Client: The target is a dehydratase medium subunit from Bacillota, possibly just one domain of it. The site is a helix and its neighbouring strands, and the binder is a nanobody.

Target: MRAYEEIKPAVVIYCEDENAGSAYLNRICEGLEEEGVPFEVVIKSGDEPEFMAQNAARDSRIGIGIFLGRDGTCLLQHTKMPYNMPVMKIHGRLASAGDYRRLGANAARLAKNVPLSF

Starting nanobody: QVQLVESGGGVVQPGRSLRLSCAASGSNFSILRMGWYRQAPGKQRELVASIFSDSGSTNYADSVKGRFTISRDNSKNTMYLQMNSLKPEDTAVYYCYARVFLRDGTILRYNTAYWGQGTQVTVSS

Co-folded model of the target and the binder:
Amino acid sequence: MRAYEEIKPAVVIYCEDENAGSAYLNRICEGLEEEGVPFEVVIKSGDEPEFMAQNAARDSRIGIGIFLGRDGTCLLQHTKMPYNMPVMKIHGRLASAGDYRRLGANAARLAKNVPLSF
Amino acid sequence: QVQLVESGGGVVQPGRSLRLSCAASGSNFSILRMGWYRQAPGKQRELVASIFSDSGSTNYADSVKGRFTISRDNSKNTMYLQMNSLKPEDTAVYYCYARVFLRDGTILRYNTAYWGQGTQVTVSS
């Protein structure tokens, strides 16, 4: 039996081309999937990380965006936050795989208005 | 555009083993997670096991922990369920399940689920 439903994304992820299919992106998406929140990934570049995250949030129906940069820097943002005050930031050089999974889970929790996990 | 084909079901005696396979095919997709659900007559469909394609992270229903092992071969887009120490309570139709990304240019669209047609497992004493 084949069944699927069209899911409208609640979280928008902008990632630079170098990260399409990367372990970084996959860990973020695993976190979102475990929390059961739909998302969309768009390949984009050309701006500072904080503006990219803000723009991803603006593309989201509920105002939640993620930017994943080529060096693994990753920002979780909400449209109600100033561009320079992301909800969460990962510095790629110092991060672990668990950090990316947790950022994805927190994006989902923000969408569901439940407590975040740091 | 993604098809899931299960195989490996059958009739076995209690205590024996079966190995289920699920192959995903199609174009312009990649798998985030695959898994097995089962449904016995008159009961709700329940999750048996799931596995994330990239990390290999697994989840199991309590009723099958220690007896069933889920694995995958990403090169073949195929998932396996090794079912050991089978009990009559394991009798059900087993459905393969996948959540995938569908690539459309610069966008990776996430779908809720694709399902196989189901394969019968019968454990008779």

Consultant: None of these binders has been made or assayed, so every structure and outcome is a prediction. Numbering runs sequentially along each chain, not by an antibody scheme. At the start, all three binding loops, CDR1 to CDR3, meet around the helix's acidic patch, target Glu30, Glu33 and Glu34. Each step swaps residues in the best nanobody so far, the baseline.

Client: Take serine 55 to glutamine, leucine 108 to arginine and asparagine 111 to isoleucine. In CDR2, Ser55 hydrogen-bonds to target Glu30. In CDR3, Leu108 rests on target Val41 and Asn111 grazes target Ile7.

Consultant: Predicted binding is much weaker, and no reliable pose emerges. Putting a charge against valine may hurt, but the swaps cannot be separated.

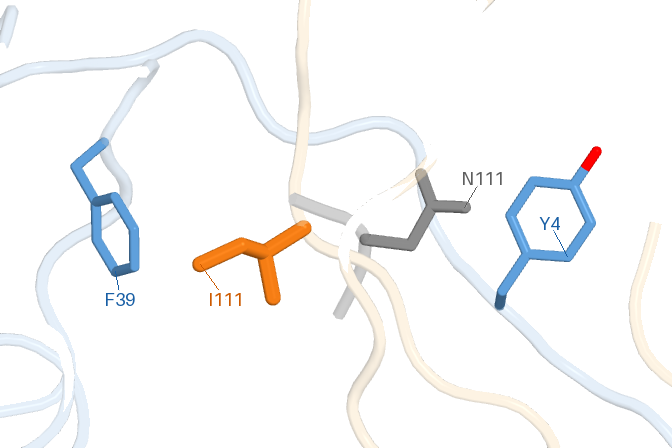
Asparagine 111 to isoleucine, overlaid on the earlier pose, with the old side chain gray, the new one orange and target Tyr4 and Phe39 blue. These views use one predicted model apiece and draw its polar contacts as dashes; some don't hold up in repeat predictions, and the text doesn't count them.

Client: What about serine 55 to arginine, asparagine 111 to isoleucine again, and threonine 112 to leucine? Thr112, in CDR3, just brushes target Glu5.

Consultant: That scores below the baseline, with its placement uncertain. Losing serine's hydrogen bonds is one possible cause.

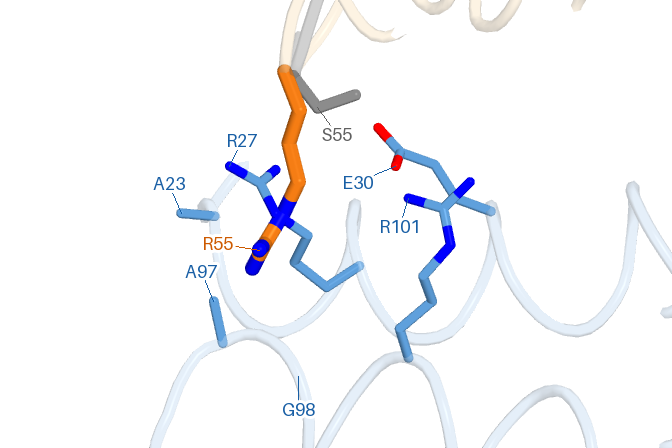
Serine 55 to arginine, overlaid on the earlier pose, near target Arg27, Glu30 and Arg101.

Client: And threonine 106 to tyrosine alone? This CDR3 threonine hardly reaches target Ile43.

Consultant: Predicted binding is about the same, so the baseline stays. Tyr106 pairs its backbone with that of target Ile43, a hydrogen bond that needs no aromatic ring.

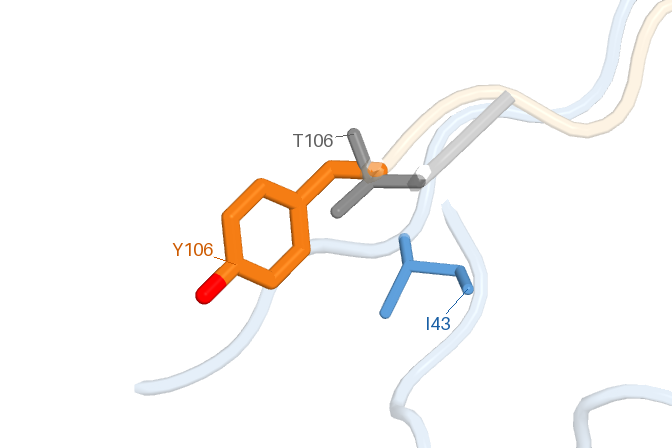
Threonine 106 to tyrosine beside target Ile43.

Client: Next, arginine 99 to proline, leucine 108 to histidine and threonine 112 to serine, all in CDR3. Arg99 forms a salt bridge with target Glu33, while the others lie by target Val41 and Glu5.

Consultant: The modelled interaction gets much weaker, with no trustworthy pose. Proline may distort the loop's base, and histidine may suit the valine poorly.

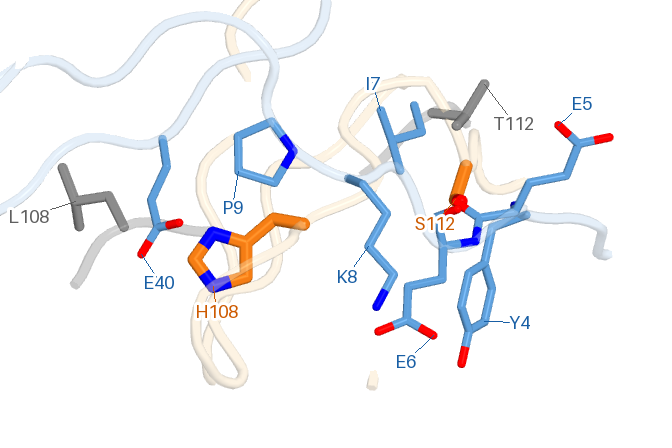
Leucine 108 to histidine and threonine 112 to serine, overlaid on the earlier pose, with target Tyr4 through Pro9 and Glu40.

Client: Suppose leucine 32 to proline, arginine 99 to threonine and tyrosine 110 to tryptophan. All three contact target Glu33. Leu32 in CDR1 also meets target Cys29, and Tyr110 in CDR3 meets target Phe39.

Consultant: It scores about level and is not kept. The pose shifts, Pro32 meets target Asn26, and Thr99 makes no lasting contact. Trp110 spreads across the helix and hydrogen-bonds to target Glu33, perhaps offsetting the lost salt bridge.

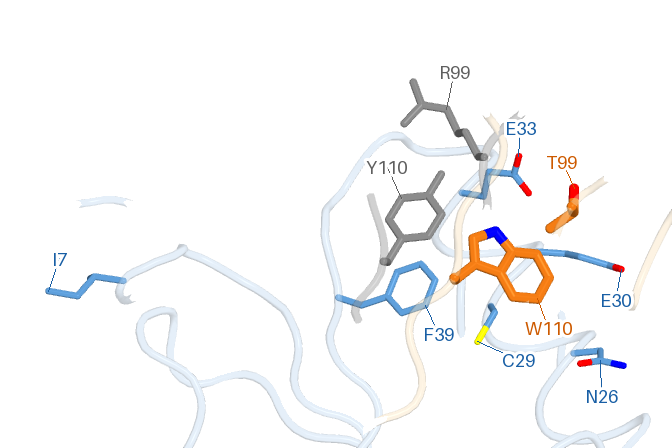
Tyrosine 110 to tryptophan and arginine 99 to threonine, with target Asn26, Cys29, Glu30, Glu33 and Phe39.

Client: How about aspartate 54 to glutamate, leucine 102 to isoleucine and threonine 106 to aspartate? Asp54 in CDR2 touches target Asn26 and pairs with target Arg27, but lies near the like-charged target Glu30. Leu102 in CDR3 has no steady partner, and Thr106 skims target Ile43.

Consultant: Predicted binding is stronger, and all three swaps enter the baseline. Glu54 lies along target Ala23, Asn26 and Arg27, and Asp106 makes a backbone bond with target Ile43. The longer glutamate may ease the repulsion, though this step does not isolate it.

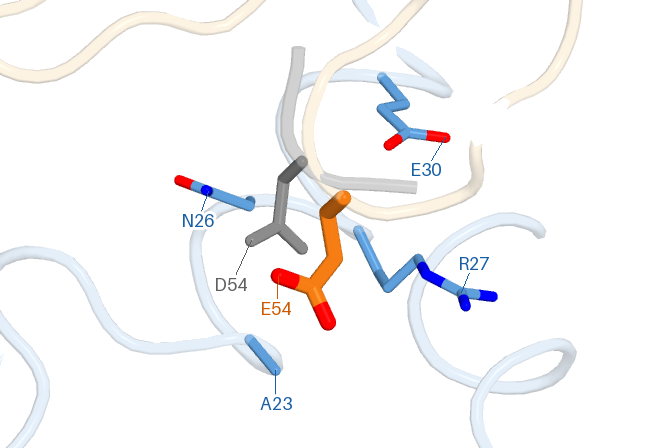
Aspartate 54 to glutamate, with target Ala23, Asn26, Arg27 and Glu30.

Client: Consider leucine 32 to phenylalanine, arginine 33 to lysine and phenylalanine 52 to glutamine. Leu32 now sits on target Asn26 and Cys29, neighbouring Arg33 salt-bridges target Glu33, and Phe52 in CDR2 covers target Glu30 and Glu33.

Consultant: This scores far below the baseline and cannot be placed reliably. Reshaping three central side chains probably spoils the fit to the helix.

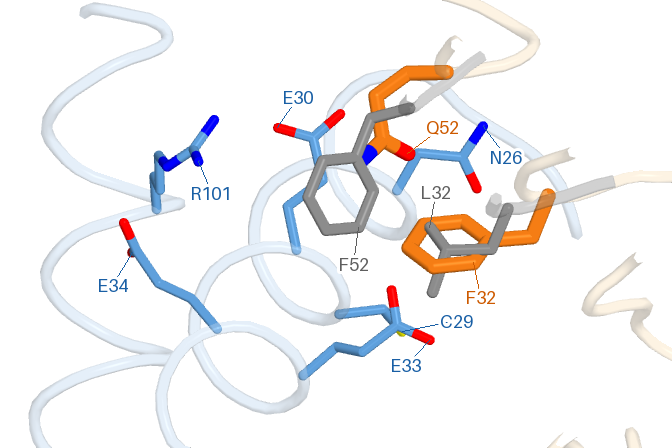
Leucine 32 to phenylalanine and phenylalanine 52 to glutamine, with target Asn26, Cys29, Glu30 and Glu33.

Client: What of isoleucine 31 to leucine, phenylalanine 52 to histidine and tyrosine 110 to phenylalanine? Ile31 in CDR1 grazes target Asn26, Phe52 covers the helix, and Tyr110 hydrogen-bonds to target Glu33.

Consultant: Predicted binding is much weaker, with no dependable structure to inspect. The more polar ring at 52 or the missing hydroxyl at 110 could contribute.

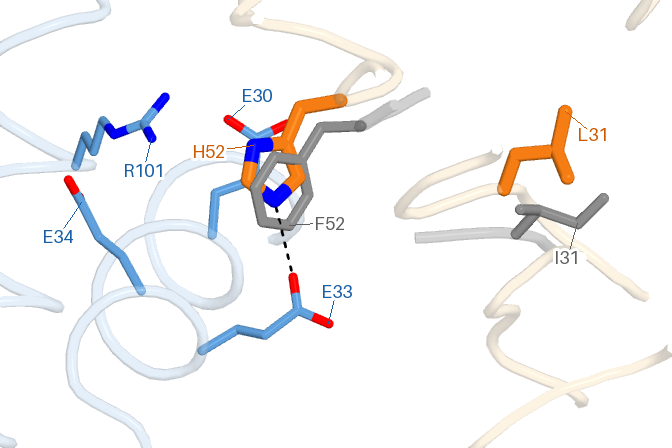
Phenylalanine 52 to histidine and isoleucine 31 to leucine, with target Glu30, Glu33, Glu34 and Arg101.

Client: And asparagine 28 to isoleucine? That CDR1 residue has no stable contact with the target.

Consultant: The modelled interaction gets stronger, so Ile28 is carried forward. It makes no steady contact either, but binder Phe29 now meets target Ala20 and Gly21, and binder Leu32 reaches target Glu30. The effect is probably indirect, through the loop's shape.

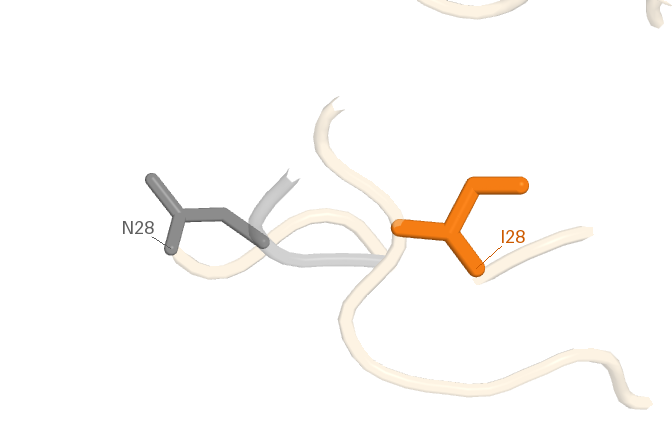
Asparagine 28 to isoleucine, with the old binder overlaid on the new pose and no target residue close enough to draw.

Client: Now arginine 99 to valine, isoleucine 102 to leucine and aspartate 104 to glutamate. Of these CDR3 residues, only Arg99 has a firm partner, target Glu33.

Consultant: Predicted binding is weaker. Val99 scarcely reaches that glutamate, and binder Glu54 loses a hydrogen bond the baseline makes to target Asn26. The uncompensated loss of the salt bridge is a plausible cause.

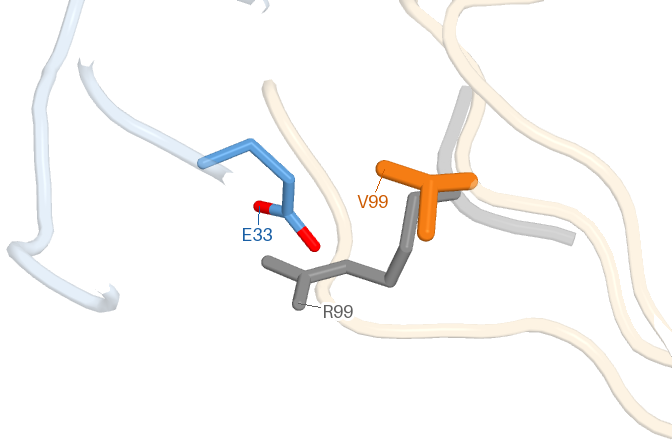
Arginine 99 to valine beside target Glu33.

Client: Take phenylalanine 29 to tyrosine, leucine 108 to isoleucine and tyrosine 110 to arginine. Phe29 rests on target Ala20 and Gly21, Leu108 on target Ala20, Val41 and Ile43, and Tyr110 on target Glu33 and Phe39.

Consultant: The result scores far below the baseline. Arg110 gains a salt bridge to target Glu33, but Tyr29 loosens and Ile108 keeps only target Val41. New charge pairing apparently cannot replace close nonpolar packing.

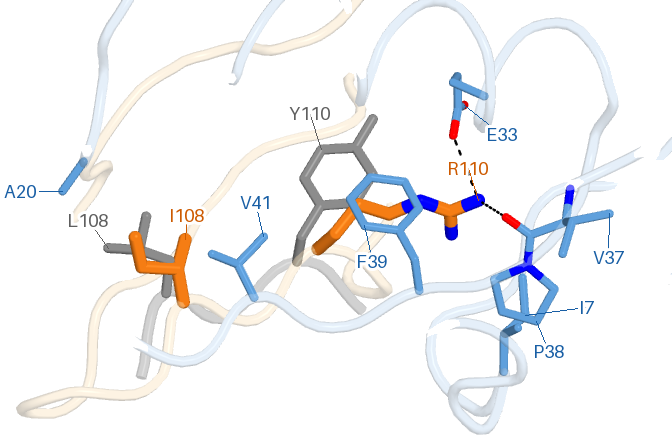
Leucine 108 to isoleucine and tyrosine 110 to arginine, with target Ala20, Glu33, Phe39 and Val41.

Client: What does tyrosine 110 to histidine do alone, against the same target Glu33 and Phe39?

Consultant: Predicted binding is essentially unchanged, and tyrosine stays. His110 still lies against target Phe39 and hydrogen-bonds to its backbone instead of to target Glu33. Another hydrogen-bonding ring seems able to serve here.

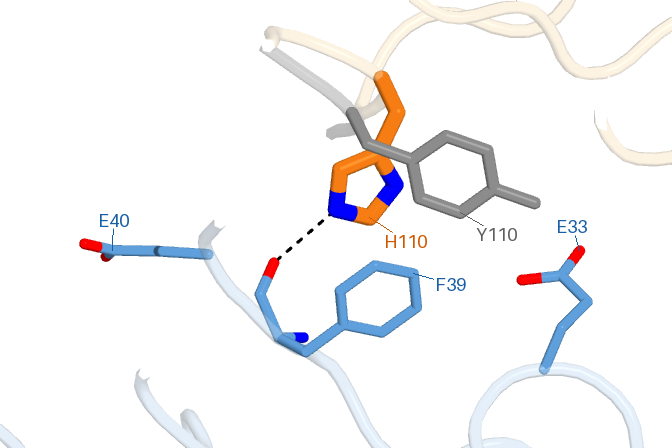
Tyrosine 110 to histidine, with target Glu33, Phe39 and Glu40.

Client: And arginine 103 to serine? This CDR3 arginine forms a salt bridge with target Asp17.

Consultant: The modelled interaction gets weaker. Ser103 finds no partner, and binder Glu54 loses its hydrogen bonds too. As a lone swap, it shows that the prediction favors arginine here, probably for its reach and charge.

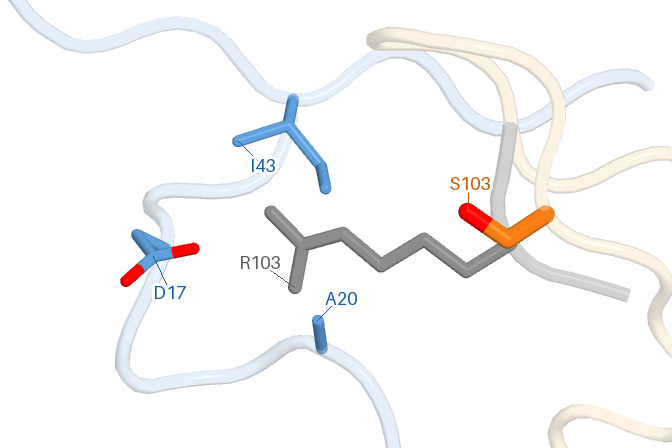
Arginine 103 to serine, with target Asp17, Ala20 and Ile43.

Client: Suppose serine 53 to glutamate, serine 55 to valine and phenylalanine 101 to valine. In CDR2, Ser53 brushes target Glu30 and Ser55 hydrogen-bonds to target Glu30 and Arg101. Phe101 in CDR3 covers target Cys29 and Phe39.

Consultant: Predicted binding is much weaker. Val55 loses the hydrogen bonds, Val101 loses the packing, and Glu53 hardly engages. Both losses probably count, as may an extra acid near target Glu30.

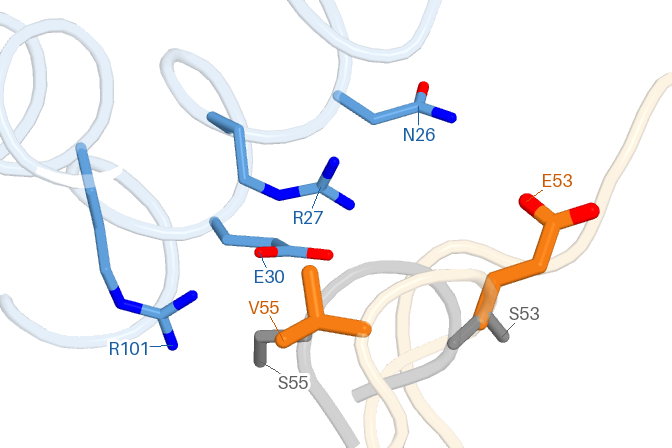
Serine 55 to valine and serine 53 to glutamate, with target Asn26, Arg27, Glu30 and Arg101.

Client: How does leucine 32 to histidine fare? Leu32 lies against target Asn26, Cys29 and Glu30.

Consultant: It scores below the baseline. His32 keeps those neighbours, and CDR3 gains backbone bonds to target Glu5 and Ile7, but binder Glu54 loses its hydrogen bonds to the helix. Histidine may unsettle the adjacent CDR2.

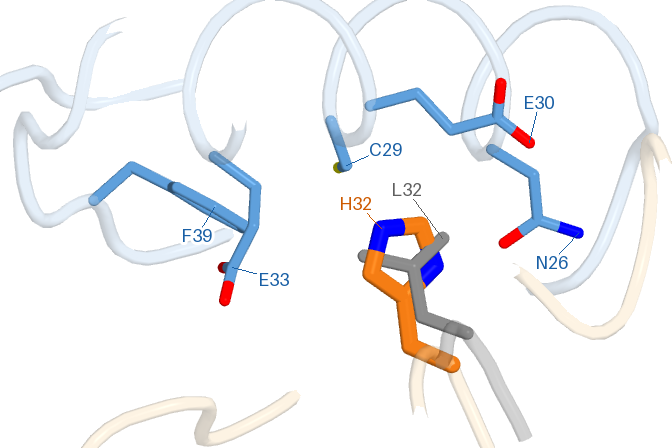
Leucine 32 to histidine, with target Asn26, Cys29 and Glu30.

Client: Next, phenylalanine 29 to threonine, glutamate 54 to arginine and serine 57 to glutamine. Phe29 covers target Ala20 and Gly21, Glu54 contacts target Ala23, Asn26, Arg27 and Glu30, and Ser57 in CDR2 grazes target Arg101.

Consultant: The modelled interaction gets much weaker. Gln57 gains a hydrogen bond to target Arg101, but Thr29 makes only faint contact and Arg54 loses the glutamate's hydrogen bonds. Repulsion from target Arg27 may add to the cost.

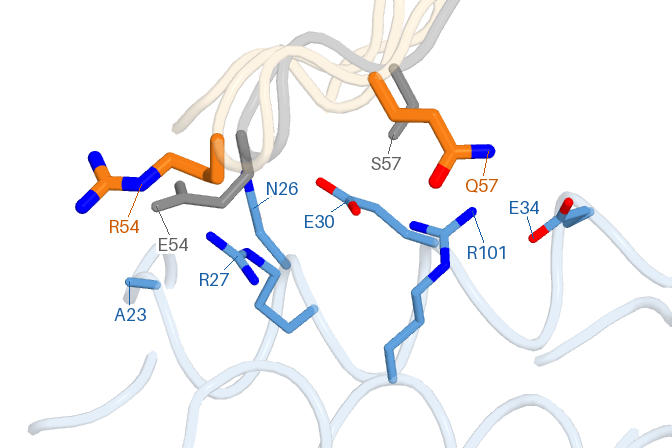
Glutamate 54 to arginine and serine 57 to glutamine, with target Ala23, Asn26, Arg27 and Arg101.

Client: What about aspartate 104 to glutamate, threonine 112 to tyrosine and alanine 113 to lysine? None of these CDR3 residues holds a steady target contact in the baseline.

Consultant: That scores above the baseline and replaces it. Tyr112 lies on target Tyr4 and Glu6, and Lys113 on target Ile7. Binder Asn111, Lys113 and Trp115 make backbone bonds with target Ile7, Glu5 and Ala3, respectively. This strand-like pairing, supported by side-chain packing, likely explains the gain, though Glu104, still without a partner, could act indirectly.

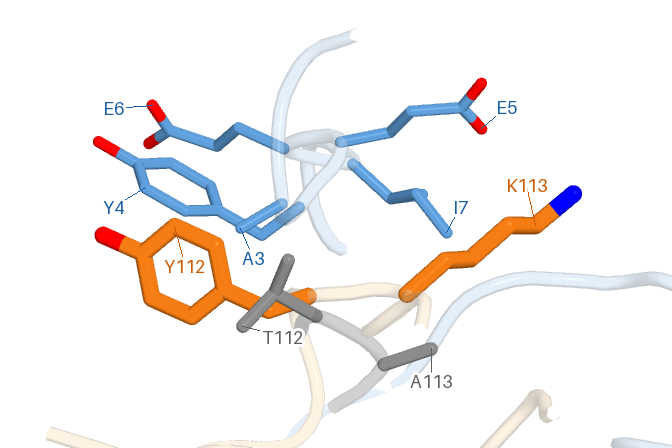
Alanine 113 to lysine and threonine 112 to tyrosine, along target Ala3 through Ile7.

Client: Consider leucine 32 to valine, serine 53 to aspartate and serine 55 to lysine. Leu32 contacts target Asn26, Cys29, Glu30 and Glu33. Ser53 skims target Glu30, and Ser55 hydrogen-bonds to it.

Consultant: Predicted binding is much weaker. Asp53 gains a salt bridge to target Arg27, and binder Ser57 takes over the bonds to target Glu30, but Val32 and Lys55 only brush the helix. The rearranged loops probably fit less snugly.

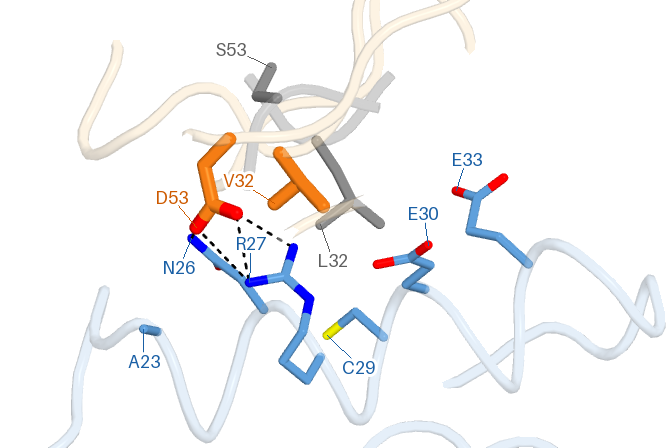
Leucine 32 to valine and serine 53 to aspartate, with target Asn26, Arg27, Cys29 and Glu30.

Client: Which design comes out best overall?

Consultant: The current baseline, with a confidently modelled interface and predicted binding far stronger than at the start. It carries Ile28, Glu54, Ile102, Glu104, Asp106, Tyr112 and Lys113.

Final nanobody: QVQLVESGGGVVQPGRSLRLSCAASGSIFSILRMGWYRQAPGKQRELVASIFSESGSTNYADSVKGRFTISRDNSKNTMYLQMNSLKPEDTAVYYCYARVFIREGDILRYNYKYWGQGTQVTVSS

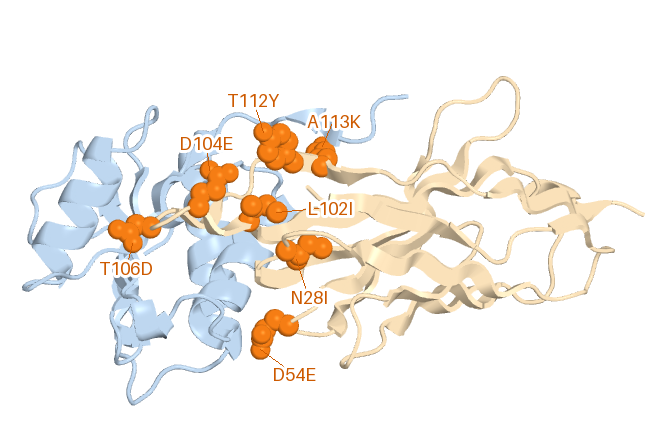
The whole final complex, with the target pale blue, the binder pale orange and side chains that differ from the start as orange spheres.

Client: So what does this target want from a binder?

Consultant: On the helix, the predictions favor nonpolar cover from binder Leu32, Phe52 and Phe101, with hydrogen bonds from Glu54 and a small, polar Ser55. They favor positive partners for the acids: binder Arg33 and Arg99 for target Glu33, and binder Arg103 for target Asp17. Binder position 110 suits a hydrogen-bonding ring.

Around that core, they favor binder Phe29 and Leu108 on the nonpolar patch near target Ala20, with binder Ile28 helping indirectly. They also favor backbone pairing along the target's N-terminal strand, alongside packing from binder Tyr112 and Lys113.

In the binder, they disfavor histidine at 32 and serine at 103. With less certainty, because those swaps come in groups, they also argue against larger residues at 55, a positive charge at 54, polar residues at 52 or 108, and shrinking the rings at 29 or 101.